# Fitting an antibody to the helices of ZapA

How does an antibody cover a greasy patch while satisfying the polar groups around it? That was the problem posed by cell division protein ZapA from Cytophagales, whose largely helical site mixed aromatic and aliphatic side chains with glutamines and charged residues.

The target sequence was: MTELSIKIKIGSREYPMKVPAEEEARIREAGKRINEKLRFYQEQFQIDDKQDLLAMVAIDSYVQLLQSSETRQVTDETAMEHISKLNQLISDAL

The starting antibody Fv was: VH: QVQLVQSGAEVKKPGASVKVSCKAFGYTFITHAIHWVRQAPGQGLEWVGWILPALNKKNYAQKFQGRVTMTRDTSISTAYMELSRLRSDDTAVYYCARLKHLYPPLDIWGQGTMVTVSS VL: DIQMTQSPSSVSASVGDRVTIACRASESIDDKLNWYQQRPGKAPQLLIYAASNLDSGVPSRFSGSGSGTDFTLTINSLQPEDFATYYCQQSYSSRYTFGGGTKLEIK

A model of the two together, with the target as the first chain:
């Protein structure tokens, strides 16, 4: 496993870390998206308190995560319902 | 579907107050600001202010400072605008509108609430 | 506050015409300029955000351009449903301001 030393900037602070090479792109993308949300909330709502900014980003990001998980679960359940209905229709025709 | 639904028309006398409601459907209410914009008959759009529901943070146009109060009830995904000491020149349609996430235009508008101030 | 000046205040045009509406900011707003369409008796609807990006479902006959202080909305080949009032609005400041509007009327 190849390990990389990287620095991720969040707001004005840098976070040095060692990561597996296969995780580098995801971790850099997460940092980019966090910074986009920080700028959005800071600029649009004049939020200067760093704890409030991080709270908004955390709430926003975690709500999106929960919504994505719910969508996947509903899609999986819907697919299983269709498969079950098809199986029942085939069984009834026999 | 994403939509904002406002309370019905109001007729008020000068000196009274009015409270308009704006209920959000189909999206996460607390992370999008709600802006309030009014339009007097035959006139253009005038920004009143915004509320960010998650933090209960607000900003009002200078013209309305001291007369407008924006609140919300996050349990029912509803924003409110209250305007006090009404005058005849407060007669307008009052719109609520959602701030789009990450790109800040107002992408979803309520149907508007007509407020008429007459003696 | 940032003042937004629209011109002209009204335009008469025919179906099929090309119309250009101007919007000027009192100071640079980068590309933070949005355009809205308001049909009579209806709420405004977003057309264009960040100067040139069409909102979802907006016909390609609408286009926006500009940056800094000078912006334009162009409507190519006008359709009957395009006769409405158009507003520009800056979102550079957290204190939004609108232009005075441009009423597009049938000739």
């Amino acid at each position: 496993m190849t390990e990389l030393s990287i620095k991720i900037k969040i707001g004005s602070r840098e976070y040095p870390m060692k990561v597996p090479a296969e995780e580098e792109a995801r971790i850099r993308e997460a940092g980019k998206r966090i910074n986009e949300k920080l700028r959005f909330y800071q600029e649009q709502f004049q939020i200067d308190d760093k704890q409030d900014l991080l709270a908004m980003v955390a709430i926003d990001s975690y709500v999106q995560l929960l919504q994505s998980s719910e969508t996947r679960q509903v899609t999986d359940e819907t697919a299983m319902e269709h498969i079950s209905k098809l199986n029942q229709l085939i069984s009834d025709a026999l | 579907q994403v939509q904002l639904v406002q309370s019905g028309a109001e007729v008020k006398k000068p000196g009274a107050s009015v409270k308009v409601s704006c209920k959000a459907f189909g999206y996460t209410f607390i992370t999008h600001a709600i802006h309030w914009v009014r339009q007097a008959p035959g006139q253009g759009l005038e920004w009143v202010g915004w509320i960010l529901p998650a933090l209960n943070k607000k900003n009002y146009a200078q013209k309305f400072q001291g007369r407008v109060t924006m609140t919300r009830d996050t349990s029912i995904s509803t924003a409110y605008m209250e305007l006090s000491r009404l005058r005849s020149d407060d007669t307008a349609v009052y719109y609520c509108a959602r701030l789009k996430h990450l790109y800040p235009p107002l992408d979803i508008w309520g149907q508007g609430t007509m407020v008429t101030v007459s003696s | 506050d940032i003042q937004m000046t629209q011109s002209p205040s009204s335009v008469s045009a025919s179906v099929g015409d090309r119309v250009t509406i101007a919007c000027r900011a009192s100071e640079s707003i980068d590309d933070k300029l949005n355009w809205y369409q308001q049909r009579p008796g209806k709420a405004p609807q977003l057309l264009i955000y960040a100067a040139s990006n069409l909102d979802s479902g907006v016909p390609s006959r609408f286009s926006g351009s500009g940056s800094g202080t000078d912006f334009t909305l162009t409507i190519n080949s006008l359709q009957p449903e395009d006769f409405a009032t158009y507003y520009c609005q800056q979102s550079y400041s957290s204190r939004y301001t609108f232009g005075g509007g441009t009423k597009l009327e049938i000739k």

Every structure and outcome here was computed, and none was measured in a laboratory. Numbering runs sequentially along each chain. I will call binder residues heavy or light; all others belong to the target. Each candidate was compared with the parent sequence, meaning the best design up to that point.

## 1. Heavy H101Q + light S52D

This change was predicted to be neutral for binding. Heavy H101 had hydrogen-bonded to D60, whereas the glutamine bonded to Q64, plausibly an even trade. Light position 52 made no lasting contact in either form.

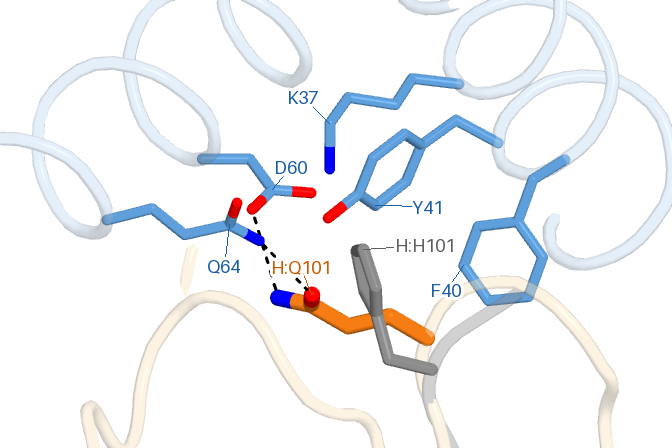
Heavy H101Q is shown near D60 and Q64, with the old side chain gray, the new one orange and target residues blue. In every panel, a dashed line is a polar contact in that particular model; a bond that most other predictions lack is treated as absent in the text.

## 2. Heavy T28V + heavy L52R

This pair was expected to weaken binding greatly. Heavy T28 had hydrogen-bonded to Q67, and heavy L52 had rested against F45 and M56. The variant could not be placed reliably, but losing a hydroxyl and pushing a charge against hydrophobic residues could both have been costly.

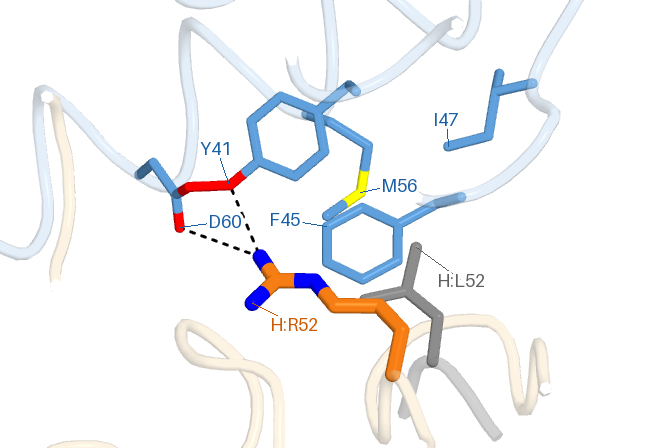
Heavy L52R is shown with Y41, F45 and M56.

## 3. Heavy I30N + heavy L102F

Introducing these substitutions lowered the predicted affinity. Heavy I30 had only grazed M56 and I59, while heavy L102 lay against K37 and F40. Without a trustworthy structure of the variant, neither substitution could be singled out.

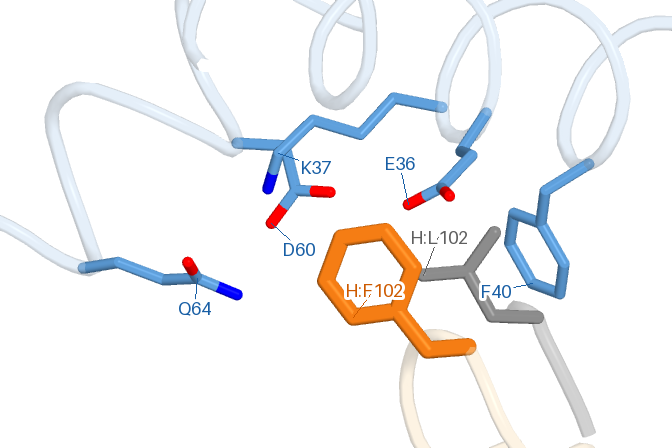
Heavy L102F is shown with E36, K37 and F40.

## 4. Heavy L99V

As modelled, this variant engaged the target less strongly than the parent sequence did. The leucine had touched both F40 and F45. The new geometry was uncertain, but valine, being a carbon shorter, probably reached those rings less well.

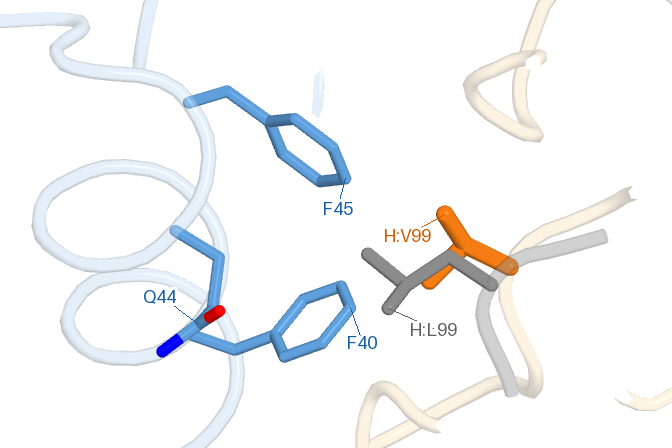
Heavy L99V is shown with F40, Q44 and F45.

## 5. Heavy W50M + heavy K57I

It seemed from the prediction that this variant bound about as strongly as the parent sequence. Methionine kept the tryptophan's contact with F45. Isoleucine kept the lysine's contacts with F45 and I47 but dropped Q46, and heavy H101 gained a hydrogen bond to Q64. The hydrophobic cover apparently remained adequate.

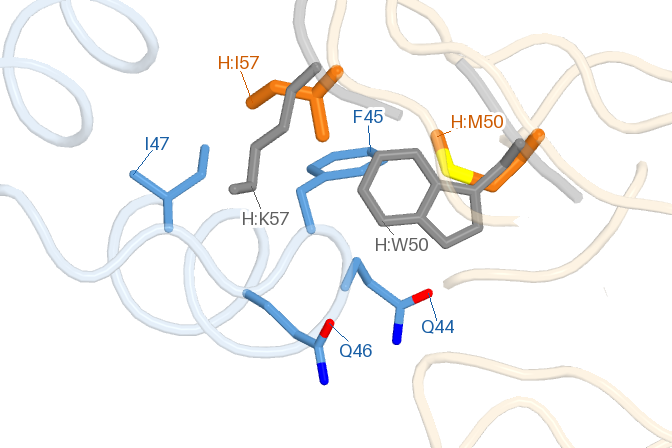
Heavy W50M + heavy K57I is shown with F45, Q46 and I47.

## 6. Heavy K57F + light Y96S

This change hurt predicted binding. Light Y96 had hydrogen-bonded to Q44, across a distance that serine probably could not span. A rigid ring replacing heavy K57 might also have crowded F45, Q46 and I47. No dependable structure emerged to separate these explanations.

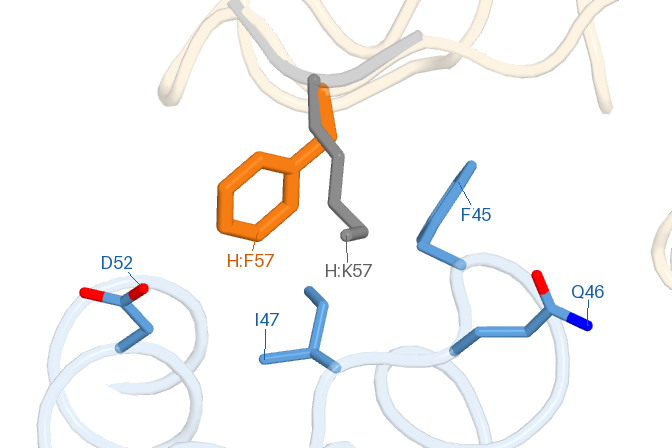
Heavy K57F is shown near F45, Q46 and I47, with the variant laid onto the earlier design's pose.

## 7. Heavy H101N + heavy L102F

This pair was expected to leave binding as it was. Asparagine preserved the hydrogen bond to D60, and phenylalanine touched K37 but no longer F40. Heavy L99 also lost F40, and heavy T28 lost its bond to Q67. The phenylalanine was therefore tolerable here, which cast some suspicion on heavy I30N in candidate 3.

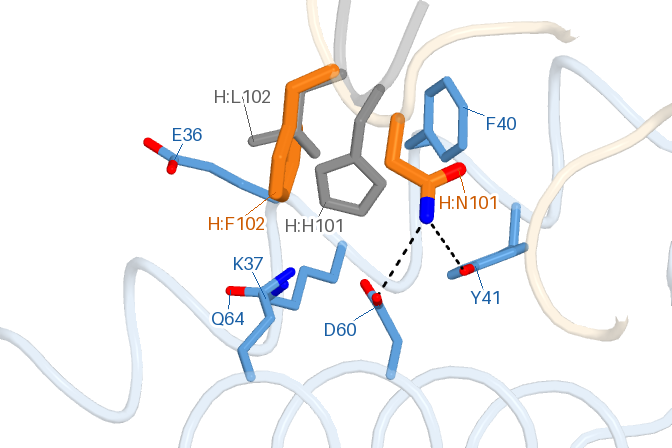
Heavy H101N + heavy L102F is shown with K37, F40 and D60.

## 8. Heavy H101Q

Introducing this substitution alone kept the predicted affinity level. As in candidate 1, the hydrogen bond moved from D60 to Q64, and this time heavy L99 slipped off F40. In this setting, an amide appeared interchangeable with histidine.

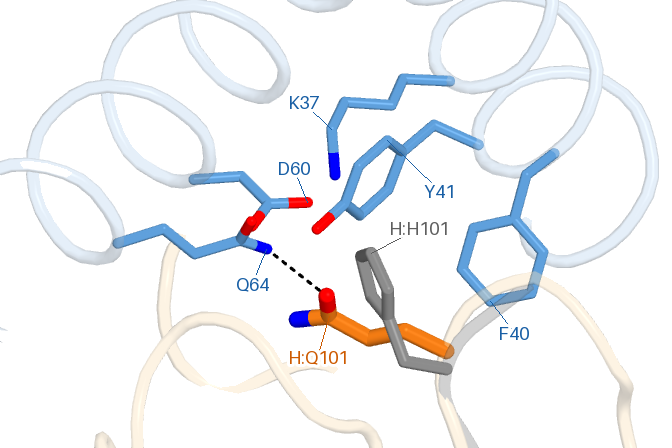
Heavy H101Q is shown with F40, D60 and Q64.

## 9. Heavy H101W

In the prediction, this variant engaged the target less strongly than the parent sequence did. Its placement was unresolved. Histidine, asparagine and glutamine had each found a polar partner here, so the indole was perhaps too bulky to fit beside D60.

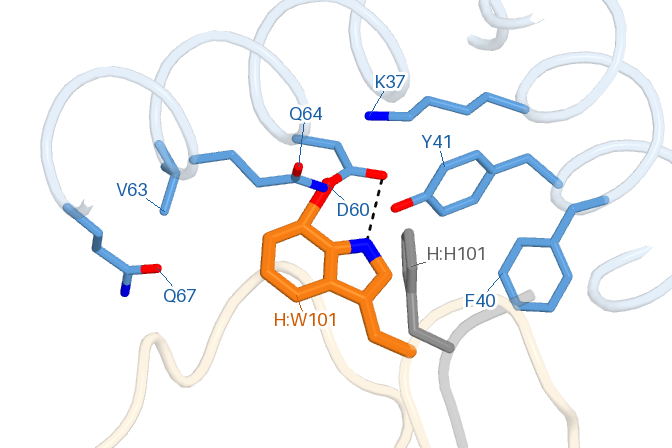
Heavy H101W is shown with Y41, D60 and Q64.

## 10. Heavy W50Y + heavy P105A

It seemed from the prediction that this variant bound more strongly than the parent sequence, which until then had been the starting design. Tyrosine still lay against F45 and added a hydrogen bond to the backbone of Q44, although heavy K57 lost I47 and heavy L99 lost F40.

A ring carrying a hydroxyl plausibly suited this meeting of aromatic surface and exposed backbone. Heavy position 105 had no stable contact before or after, but removing proline could have relaxed its loop, so the credit could not be divided. Both substitutions were carried forward.

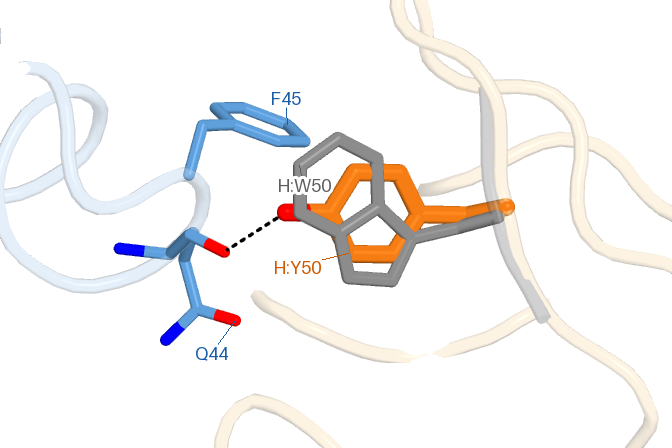
Heavy W50Y is shown with Q44 and F45.

## 11. Heavy L102I + light S94T

This change was neutral for predicted binding. Isoleucine stayed on K37 and exchanged F40 for E36, while heavy L99 and heavy H101 picked up F40. Threonine touched Q46 without the serine's hydrogen bond. Gains and losses apparently cancelled, and the parent sequence stayed.

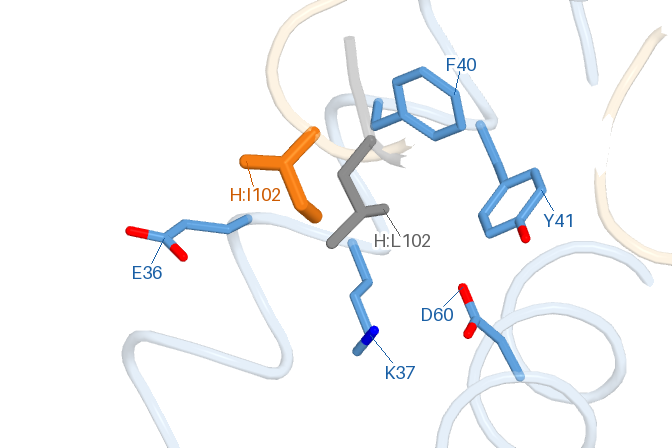
Heavy L102I is shown with E36, K37 and F40.

## 12. Heavy Y50I + heavy Y103M

This pair was expected to weaken binding. Isoleucine still touched F45 but had no hydroxyl for the Q44 backbone, while heavy position 103 went on merely brushing F40. Heavy K57 gained a salt bridge to D52 but left F45 and the Q46 backbone, and heavy L55 left I47. A looser hold on this stretch may have outweighed the new ion pair.

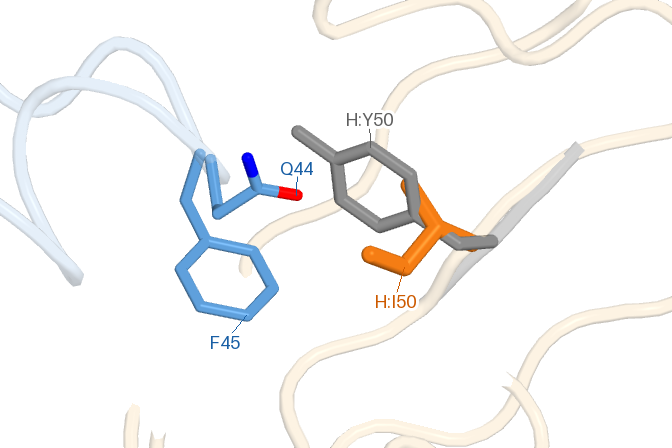
Heavy Y50I is shown with Q44 and F45.

## 13. Heavy Y50I + heavy L52F

Introducing these substitutions sharply lowered the predicted affinity, and no credible complex resulted. The fall exceeded that of candidate 12, which shared heavy Y50I. This suggested, without isolating it, that phenylalanine fitted poorly where heavy L52 had met F45 and M56.

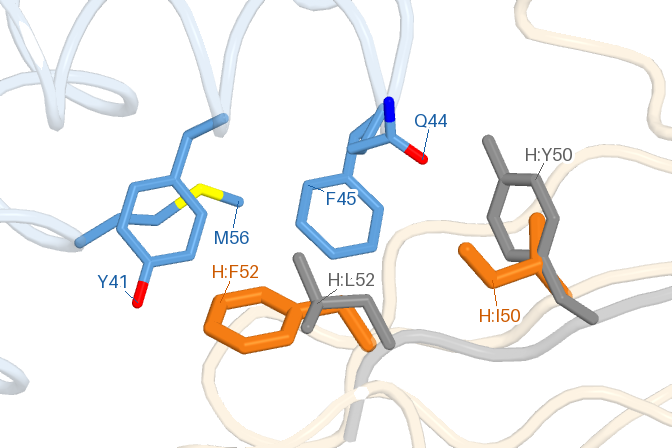
Heavy Y50I + heavy L52F is shown with Q44, F45 and M56.

## 14. Heavy L52W + light S91Y

As modelled, this variant engaged the target far less strongly than the parent sequence did. Large rings replaced both the leucine against F45 and M56 and a serine that had just reached Q44. Crowding at either place was plausible, though the structure was too uncertain to show it.

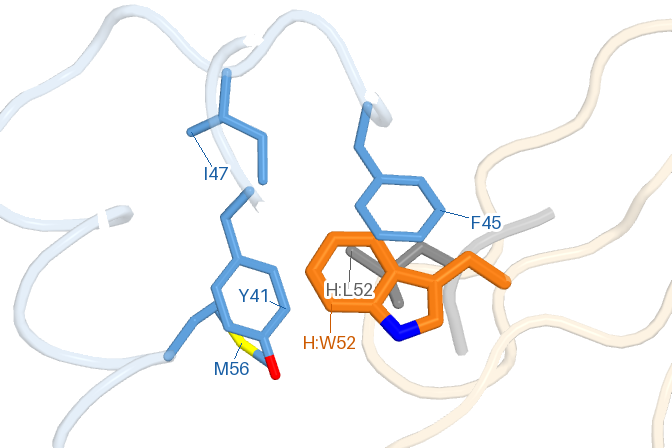
Heavy L52W is shown with Y41, F45 and M56.

## 15. Heavy A33G + heavy Y103R

It seemed from the prediction that this variant bound more strongly than the parent sequence. Glycine touched F45 less than alanine had, and arginine, like tyrosine, only skimmed F40, so their own contacts did not explain the gain.

Nearby, heavy Y50 moved its backbone hydrogen bond from Q44 to F45, heavy L52 reached Y41, and heavy N59 bonded to Q46. Removing a methyl group may have let these neighbours settle, although the arginine could also have contributed. Both substitutions were carried forward.

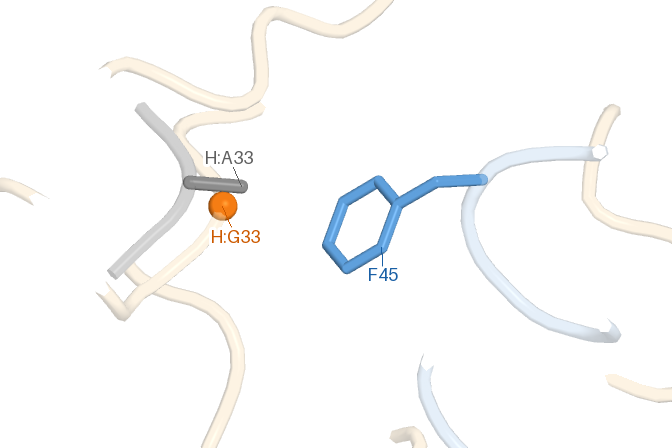
Heavy A33G is shown with F45.

## 16. Heavy H101Q

This change helped predicted binding and was kept. Histidine had bonded to D60 and touched Q64; glutamine bonded to both Y41 and D60 and rested against F40, as heavy L102 shifted from F40 to E36. The same substitution had been neutral in candidate 8, so the intervening changes had probably positioned the amide to reach both partners.

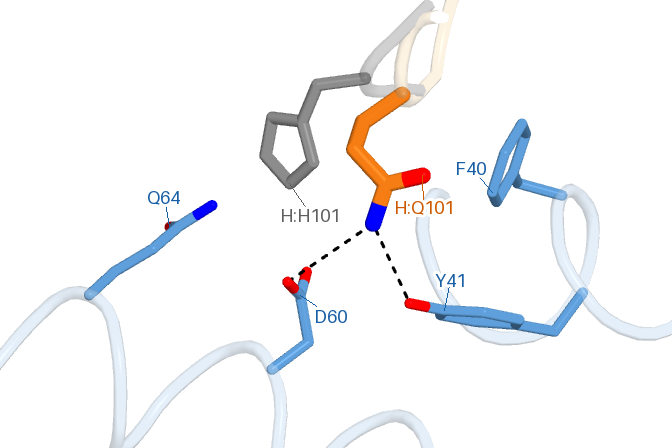
Heavy H101Q is shown with F40, Y41, D60 and Q64.

## What the predictions favored

The best design came from candidate 16. It carried heavy A33G + W50Y + H101Q + Y103R + P105A, had a confidently modelled interface, and was predicted to bind far better than the start.

Its sequence was: VH: QVQLVQSGAEVKKPGASVKVSCKAFGYTFITHGIHWVRQAPGQGLEWVGYILPALNKKNYAQKFQGRVTMTRDTSISTAYMELSRLRSDDTAVYYCARLKQLRPALDIWGQGTMVTVSS VL: DIQMTQSPSSVSASVGDRVTIACRASESIDDKLNWYQQRPGKAPQLLIYAASNLDSGVPSRFSGSGSGTDFTLTINSLQPEDFATYYCQQSYSSRYTFGGGTKLEIK

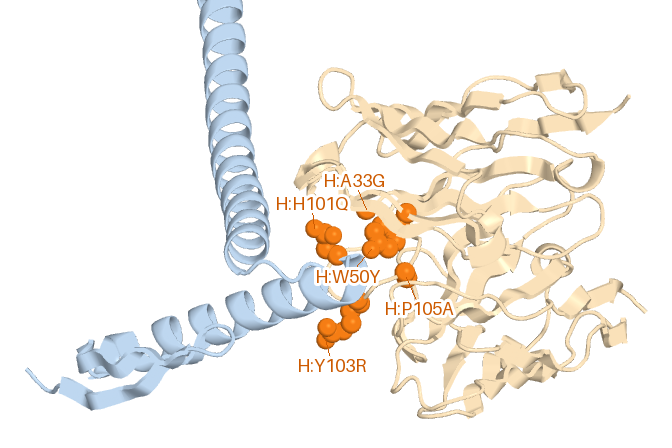
The whole final complex is shown with the target pale blue, the binder pale orange and side chains that differ from the start as orange spheres.

So what did this target want? Around F45, the predictions favored closely fitted hydrophobic side chains: heavy L52 reaching across to Y41 and M56, heavy L99 reaching F40, and heavy Y50 offering both a ring and a hydroxyl for the target backbone. Heavy G33, R103 and A105, like heavy Y50, were favored only as members of pairs.

Around that core, the predictions favored hydrogen-bonding side chains: heavy Q101 for Y41 and D60, heavy T28 for Q67, heavy N59 for Q46, and light Y96 for Q44.

They disfavored shortening heavy L99 to valine and placing tryptophan at heavy position 101. Every candidate with isoleucine at heavy position 50 fared worse, and every one with a charge or an aromatic ring at heavy position 52 fared far worse, though each also carried a second substitution.